# Substitutions at the interface of a nanobody and a cupin domain protein

A phenylalanine, displayed on a strand of the target with an isoleucine and a histidine nearby, marked the site examined here. The target was a cupin domain protein from unclassified Phycisphaerae, possibly one domain of a longer chain, and the binder was a nanobody. All structures and binding outcomes were computational estimates, and none was measured.

Target sequence: MPAVLFDPSAAAIANLAELISTVPGGIVSKVLFKSGGVQQTLFALDAGQSIREHRVPYAAIVQVIDGSLNFRVGQRVYEMKTHDWLLMPADAPHALDAPGPARFLLTLMGAG

Starting nanobody: DVQLVESGGGSVQAGGSLRLSCAASGKTLDDYTAGWFRQAPGKEREGVAAGPGRGPNRYYADSVKGRFTVSLDNAENTVYLQMNSLKPEDTALYYCAATRGGILSFILPELIDYWGQGTQVTVSS

Here is the predicted structure of the unmutated complex.
């Protein structure tokens, strides 16, 4: 399979919670599509996983599919739960951790 | 600057295993996130697996989870990719990569600071 799951030239439907699952002690990703400067990627984090502070040069949206995330943007920590939506400006420093298993959709704007 | 040199590529039958190595020089990987991308013919380069030089977090693309294992050896300044249960779909040029960014840089090749030359993996059916 190619790195990108969906081609924007055709209609598609999927249940995001059925497309990705965790691995013990790890973080898994699956790119859904990349087109028109938009990239959407699913992430699945096992309990206790974290992503160290970093920056990306794109505005980003995080949408929690299930579980909970502690998401830090700048100095503010957001306790995100299922269906929560978070907008992050380009170049904002951010970090996150998953106390329990969690899955989220990341949308990057300007990535292409 | 960091220089990355891959080795361990080759040809194997489906179901087989290979181990890729990437020796880093110039700077220690301790402060970097290091890992692997791959590019199949006619496809975009995709992140495969990565981990920080310090700490237990490991990232995997969904297509390789449970089959590939990334590890870093700080004493050898080397990142490895153990590839088990190989499939023809794993055929690609595999690139070592390193960044001062986090694991999320491994979904965006443009955010990678340093690249190796690539090593070919060919999996026959």

Residues are numbered sequentially along each chain, without an antibody numbering scheme. In the starting model, the binder's CDR2 and adjoining framework paired backbone to backbone with target Ile27 and Ser29, while CDR3 lay across a largely nonpolar surface that included target Phe43. Each variant was made from the current lead, the best design up to that point, and compared with it.

## 1. Positions 33, 57 and 111

The first variant changed threonine 33 to valine, asparagine 57 to arginine and leucine 111 to aspartate. In CDR1, Thr33 had grazed target Arg52. In CDR2, Asn57 had hydrogen-bonded to target Ser50, and in CDR3, Leu111 had rested on target Val56 and Pro57.

The variant was predicted to be a much worse binder and was set aside. It could not be placed reliably on the target. A long side chain at 57 or a charge against a nonpolar patch might have been responsible, but the effects could not be separated.

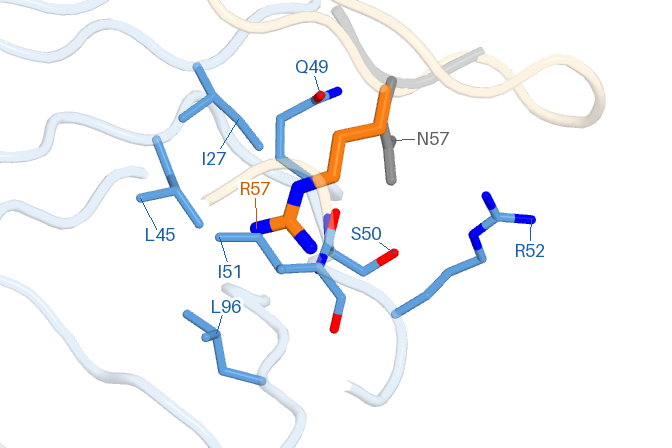
Asparagine 57 to arginine, overlaid on the earlier pose near target Gln49, Ser50 and Arg52, with the old side chain gray, the new one orange and target residues blue. Here and below, any dashes link polar atoms that lie close in one sampled model; the text counts only contacts that most of the models share.

## 2. Position 103

This CDR3 substitution was isoleucine 103 to leucine. The isoleucine had made only marginal contact with target Ile27.

The modelled complex seemed about as tightly bound as before, so the starting design remained the current lead. Leucine packed against target Ile27 and Ile51, but the two nonpolar isomers apparently served about equally well.

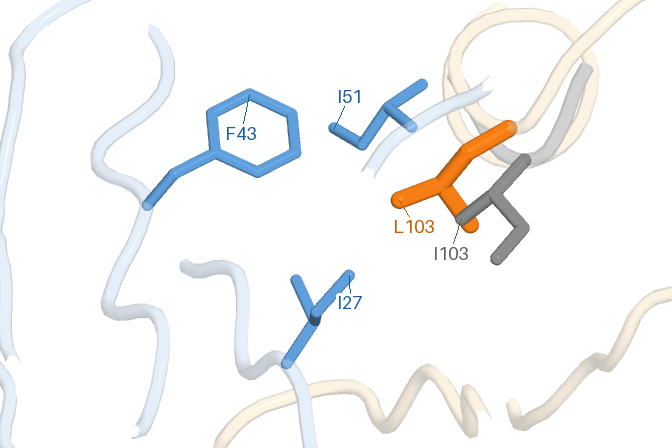
Isoleucine 103 to leucine, beside target Ile27, Phe43 and Ile51.

## 3. Positions 32 and 58

Tyrosine 32 to tryptophan in CDR1 was paired with arginine 58 to lysine in CDR2. Tyr32 had brushed target Arg52, and the backbone of Arg58 had hydrogen-bonded to that of target Ile27.

In the calculations, the pair appeared to boost binding and became the current lead. Tryptophan still only brushed the arginine, and lysine kept the same backbone bond. The contacts did not explain the gain, and neither substitution could be credited alone.

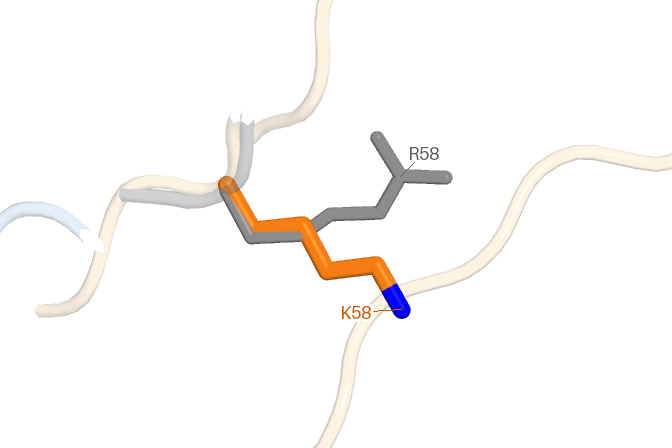
Arginine 58 to lysine, with no target residue near enough to be drawn.

## 4. Position 57

The next substitution was asparagine 57 to serine. The asparagine had formed hydrogen bonds with target Ser50, including its backbone.

Predicted affinity turned out higher, and serine was carried forward. It kept a bond to the Ser50 backbone, added one to target Gln49, and packed against target Ile27 and Gln49. A shorter polar side chain probably let CDR2 settle more snugly against these strands.

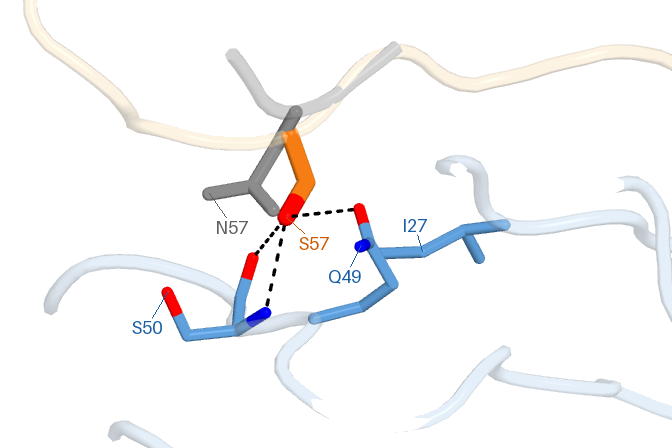
Asparagine 57 to serine, with target Ile27, Gln49 and Ser50.

## 5. Positions 58 and 107

This variant returned lysine 58 to arginine and changed isoleucine 107 to serine. Lys58 had paired with the backbone of target Ile27. In CDR3, Ile107 had packed on target Thr41 and Phe43 and made a backbone hydrogen bond with target Gln39.

The modelled association deteriorated sharply, and the current lead stood. Both backbone bonds survived, but serine lost the packing on Thr41 and Phe43, and binder Ser57 and Ile103 also lost packing contacts. Uncovering the aromatic ring was a plausible cost, although the reversion at 58 may have contributed.

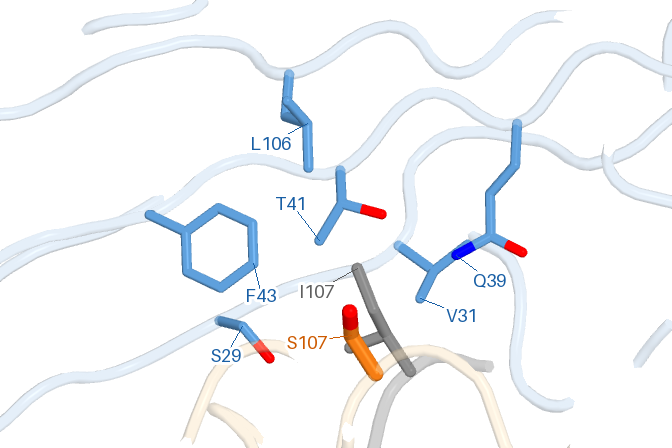
Isoleucine 107 to serine, near target Gln39, Thr41 and Phe43.

## 6. Positions 55 and 107

Glycine 55 to proline in CDR2 accompanied isoleucine 107 to leucine. Gly55 had lain at the edge of target Arg52, while Ile107 had engaged target Gln39, Thr41 and Phe43.

The model suggested that the pair greatly hindered recognition, and it was dropped. Proline packed on target Ser50 and Arg52, whereas leucine retained only Phe43. Proline restricts the backbone and lacks an amide hydrogen, so it may have strained CDR2, but its effect was not isolated.

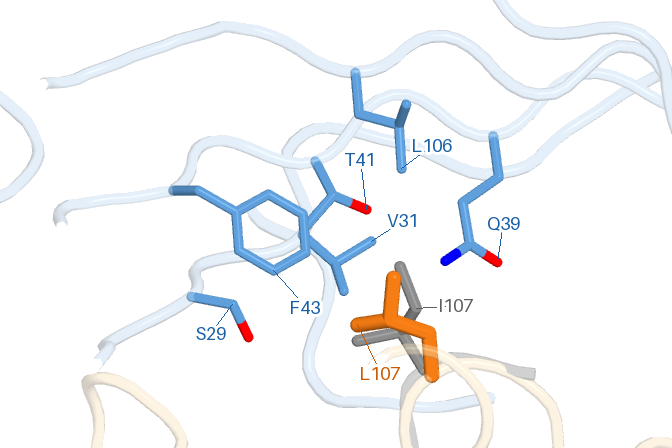
Isoleucine 107 to leucine, near target Gln39, Thr41 and Phe43.

## 7. Position 108

Here CDR3 changed from leucine 108 to alanine. The binder's leucine had packed against Tyr58 and Leu108 of the target.

The prediction was a far weaker binder, leaving the current lead in place. Alanine reached neither partner and merely grazed target Gln39. Binder Glu110 traded its hydrogen bond with target Tyr58 for a salt bridge with target Lys34. A methyl group was probably too small to fill the space left by leucine.

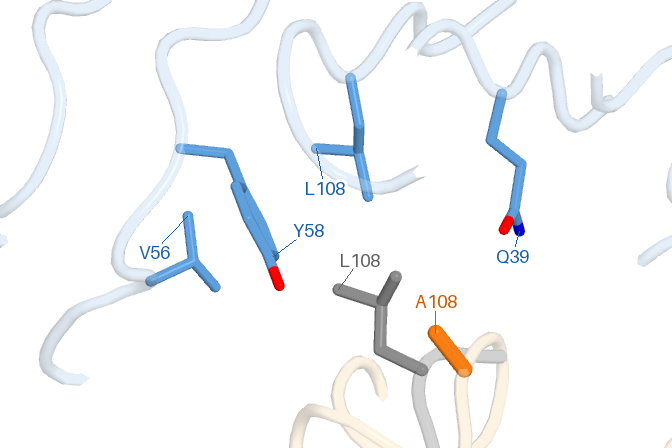
Leucine 108 to alanine, with Gln39, Val56, Tyr58 and Leu108 of the target.

## 8. Positions 57, 102 and 107

This variant combined serine 57 to threonine, glycine 102 to glutamate and isoleucine 107 to leucine. Ser57 had engaged target Ile27, Gln49 and Ser50, Gly102 in CDR3 had skimmed target His54, and Ile107 had contacted target Gln39, Thr41 and Phe43.

The computed complex seemed about as tightly bound, and the substitutions were not kept. Threonine packed on Ile27 but lost serine's hydrogen bonds. Glutamate formed a salt bridge with target Arg52 and packed against Ile51, Arg52 and His54, so gains may have offset losses. Leucine covered both Thr41 and Phe43 this time, suggesting that it was not enough by itself to explain variant 6.

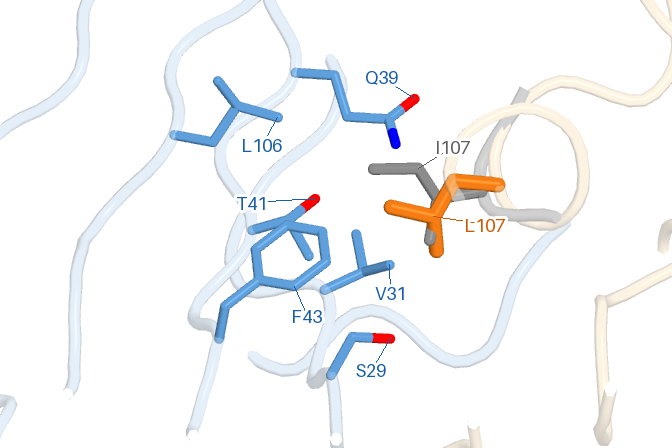
Isoleucine 107 to leucine, with target Thr41, Phe43 and Leu106.

## 9. Positions 56 and 58

Within CDR2, proline 56 to threonine was combined with lysine 58 to aspartate. Pro56 had scarcely reached target Ser50, and Lys58 had bonded to target Ile27 through its backbone.

By calculation, the pair appeared to compromise binding, and it was discarded. Threonine hydrogen-bonded to the backbone of target Arg52, and aspartate preserved the bond to Ile27. The charge reversal might have mattered, but the contacts gave no clear reason.

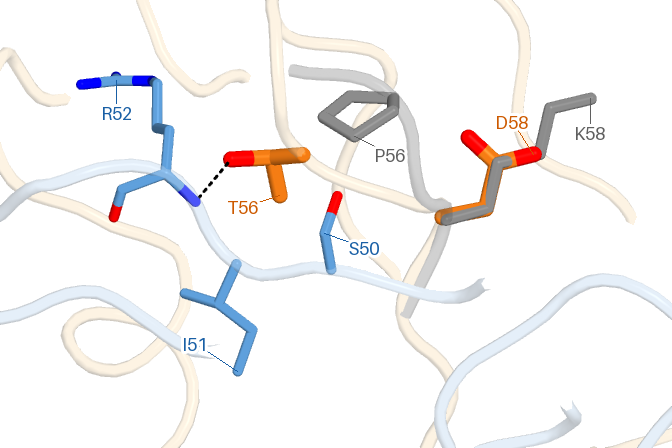
Lysine 58 to aspartate and proline 56 to threonine, near target Ser50, Ile51 and Arg52.

## 10. Positions 103 and 111

The substitutions were isoleucine 103 to threonine and leucine 111 to serine. In the current lead, Ile103 had packed on target Ile27 and Ile51, and Leu111 on target Val56 and Pro57.

Expected affinity was far lower, and neither was retained. No dependable binding pose emerged. Both substitutions put smaller, polar groups where hydrocarbon had met hydrocarbon, which probably weakened the grip of CDR3, though their shares were unknown.

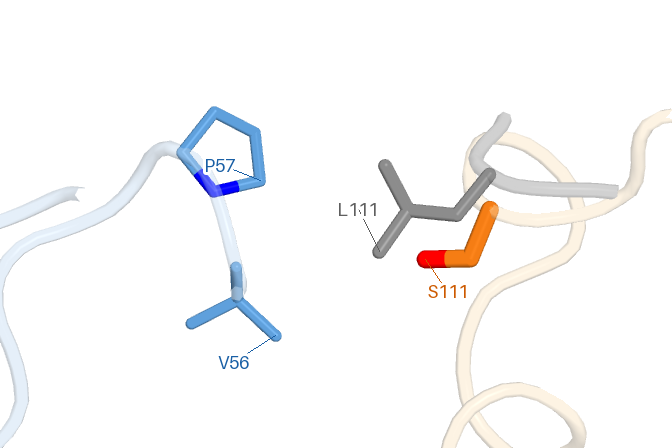
Leucine 111 to serine, overlaid on the earlier pose beside target Val56 and Pro57.

## 11. Position 57

This variant changed serine 57 to histidine. Serine had packed on target Ile27 and Gln49 and hydrogen-bonded to Gln49 and the Ser50 backbone.

Predicted association worsened greatly, so serine stayed. Histidine packed on and hydrogen-bonded to both Gln49 and Ser50, but lost Ile27. Hydrogen bonding alone thus seemed insufficient, and the ring may have been too bulky for a close fit.

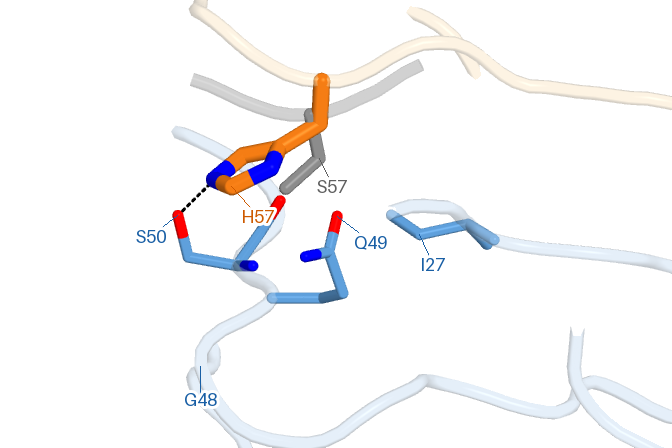
Serine 57 to histidine, among target Ile27, Gly48, Gln49 and Ser50.

## 12. Position 111

The substitution was leucine 111 to tyrosine. Leucine had covered target Val56 and Pro57.

The model indicated poorer recognition of the target, and leucine was kept. Tyrosine packed on target Pro57 and Tyr58 but left Val56. Its long, flat ring probably matched this small nonpolar patch less well than a branched aliphatic group.

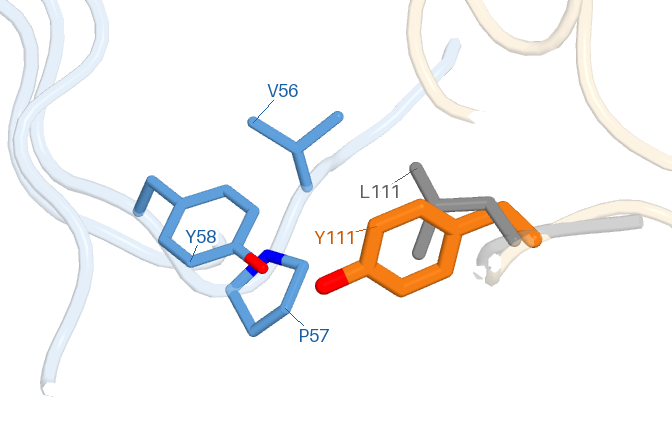
Leucine 111 to tyrosine, beside target Val56, Pro57 and Tyr58.

## 13. Position 57

Serine 57 to valine replaced the CDR2 residue that had contacted target Ile27, Gln49 and Ser50.

This variant was predicted to bind much more weakly and was not adopted. Its position on the target could not be modelled with confidence. Valine is branched and has no hydroxyl, so it presumably crowded the site while leaving polar partners unsatisfied. Threonine, similar in shape but polar, had been tolerated alongside other substitutions in variant 8.

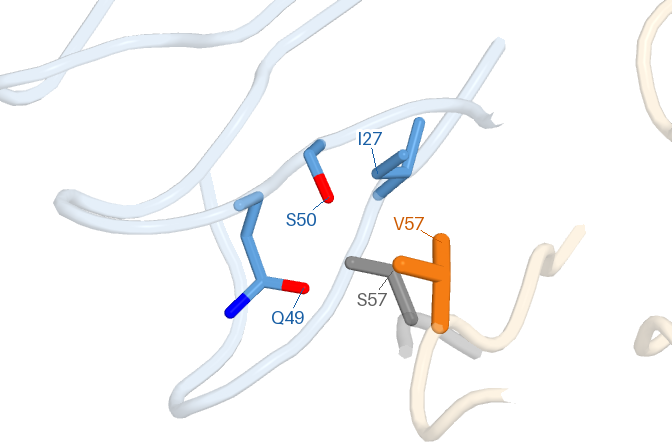
Serine 57 to valine, with target Ile27, Gln49 and Ser50.

## 14. Position 108

This variant changed leucine 108 to threonine, at the CDR3 position that had rested on Tyr58 and Leu108 of the target.

The modelled complex seemed more loosely bound, and the current lead was unchanged. Threonine hydrogen-bonded to target Lys34 but lost leucine's packing, and binder Glu110 again switched from target Tyr58 to Lys34. The penalty was smaller than with alanine, yet the new polar contacts apparently could not replace nonpolar bulk.

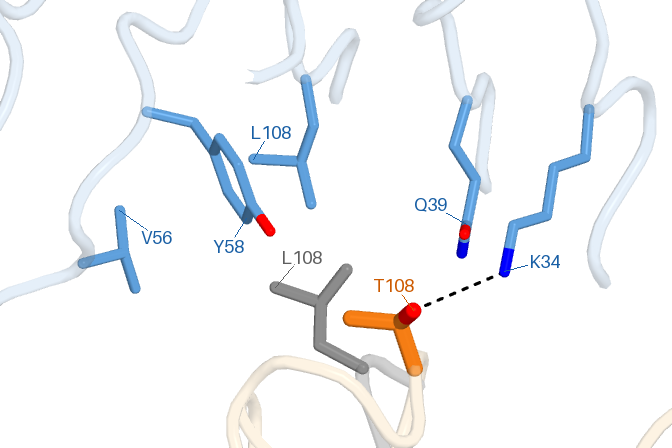
Leucine 108 to threonine, with Lys34, Gln39, Tyr58 and Leu108 of the target.

## 15. Positions 56, 102 and 104

Proline 56 to serine and glycine 102 to serine were combined with leucine 104 to phenylalanine. Pro56 and Gly102 had grazed target Ser50 and His54, respectively. In CDR3, Leu104 had packed on target Phe43, His54, Val56 and Leu106.

The calculations indicated stronger binding, and this variant became the current lead. Binder Ser56 packed on target Arg52 and bonded to its backbone, while Ser102 packed on and hydrogen-bonded to target His54. The new phenylalanine met target Phe43, Ile51 and His54. Binder Gly55 also gained backbone bonds with target Ser50 and Arg52, and binder Asp31 with Arg52. A denser polar network and aromatic packing may both have helped, but no substitution was tested alone.

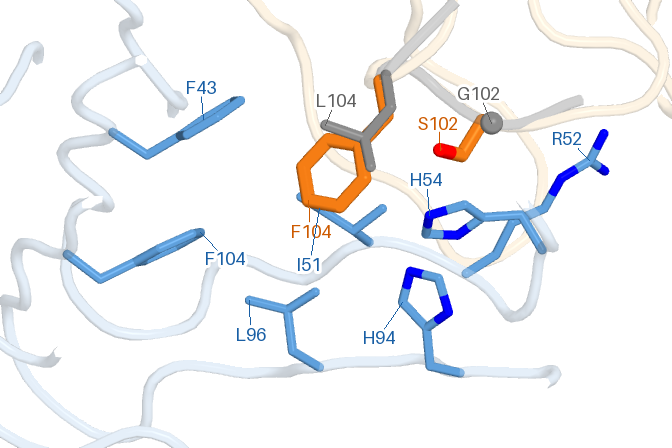
Leucine 104 to phenylalanine and glycine 102 to serine, near target Phe43, Ile51, Arg52 and His54.

## 16. Positions 57 and 102

This variant returned serine 57 to asparagine and changed serine 102 to proline. Ser57 had engaged target Ile27, Gln49 and Ser50, and Ser102 had hydrogen-bonded to target His54.

Computed affinity came out lower, and both serines were retained. Asparagine kept only a bond to the Ser50 backbone. Proline packed on target Ile51, Arg52 and His54 without the hydrogen bond, and the backbone bonds of binder Asp31 and Gly55 disappeared. The result agreed with the preference for serine in variant 4, though proline may have added to the loss.

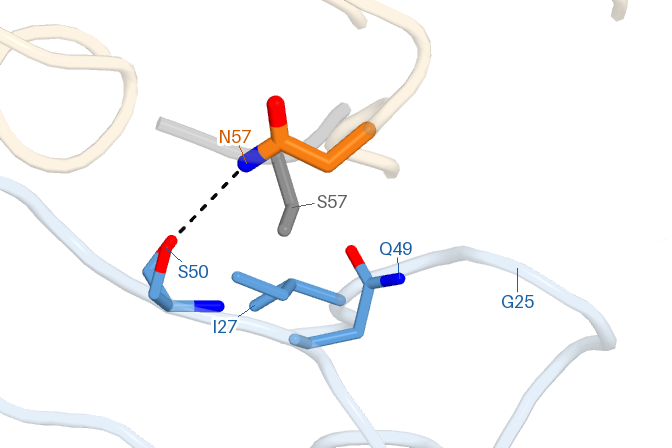
Serine 57 to asparagine, with target Gly25, Ile27, Gln49 and Ser50.

## The final design

Variant 15 was the best overall, with a confidently modelled interface and predicted binding far stronger than at the start. It carried tyrosine 32 to tryptophan, proline 56 to serine, asparagine 57 to serine, arginine 58 to lysine, glycine 102 to serine and leucine 104 to phenylalanine.

Final nanobody: DVQLVESGGGSVQAGGSLRLSCAASGKTLDDWTAGWFRQAPGKEREGVAAGPGRGSSKYYADSVKGRFTVSLDNAENTVYLQMNSLKPEDTALYYCAATRGSIFSFILPELIDYWGQGTQVTVSS

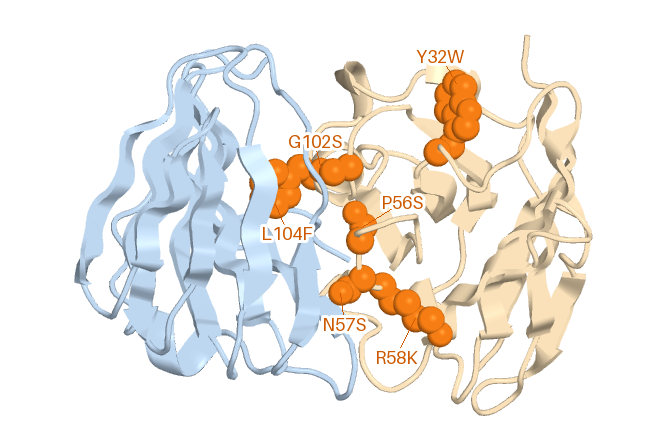
The final complex, with the target pale blue, the binder pale orange and the side chains that differ from the start as orange spheres.

## What the predictions favored

Along the target strands, the predictions favored a small polar residue at binder position 57, ideally serine, facing target Gln49 and Ser50. Histidine and valine there were heavily penalized. Next to it, binder Lys58, Tyr60 and Asp62 paired with the backbone of target Ile27 and Ser29, and Asp62 formed a salt bridge with target Lys30. These contacts persisted from start to finish, although positions 60 and 62 were never varied.

In CDR3, the predictions favored nonpolar bulk: binder Leu108 against target Tyr58 and Leu108, binder Leu111 on target Val56 and Pro57, and isoleucine or leucine at 103 near target Ile51. Binder Ile107 on target Thr41 and Phe43 fitted the same pattern, on less direct evidence. Phenylalanine at 104 with serines at 56 and 102 was favored as a set around target Phe43, Arg52 and His54, as was the pairing of Trp32 with Lys58. The changes to avoid were small or polar replacements for the aliphatic CDR3 residues, tyrosine at 111 and, more tentatively, proline at 55 or 102 and aspartate at 58.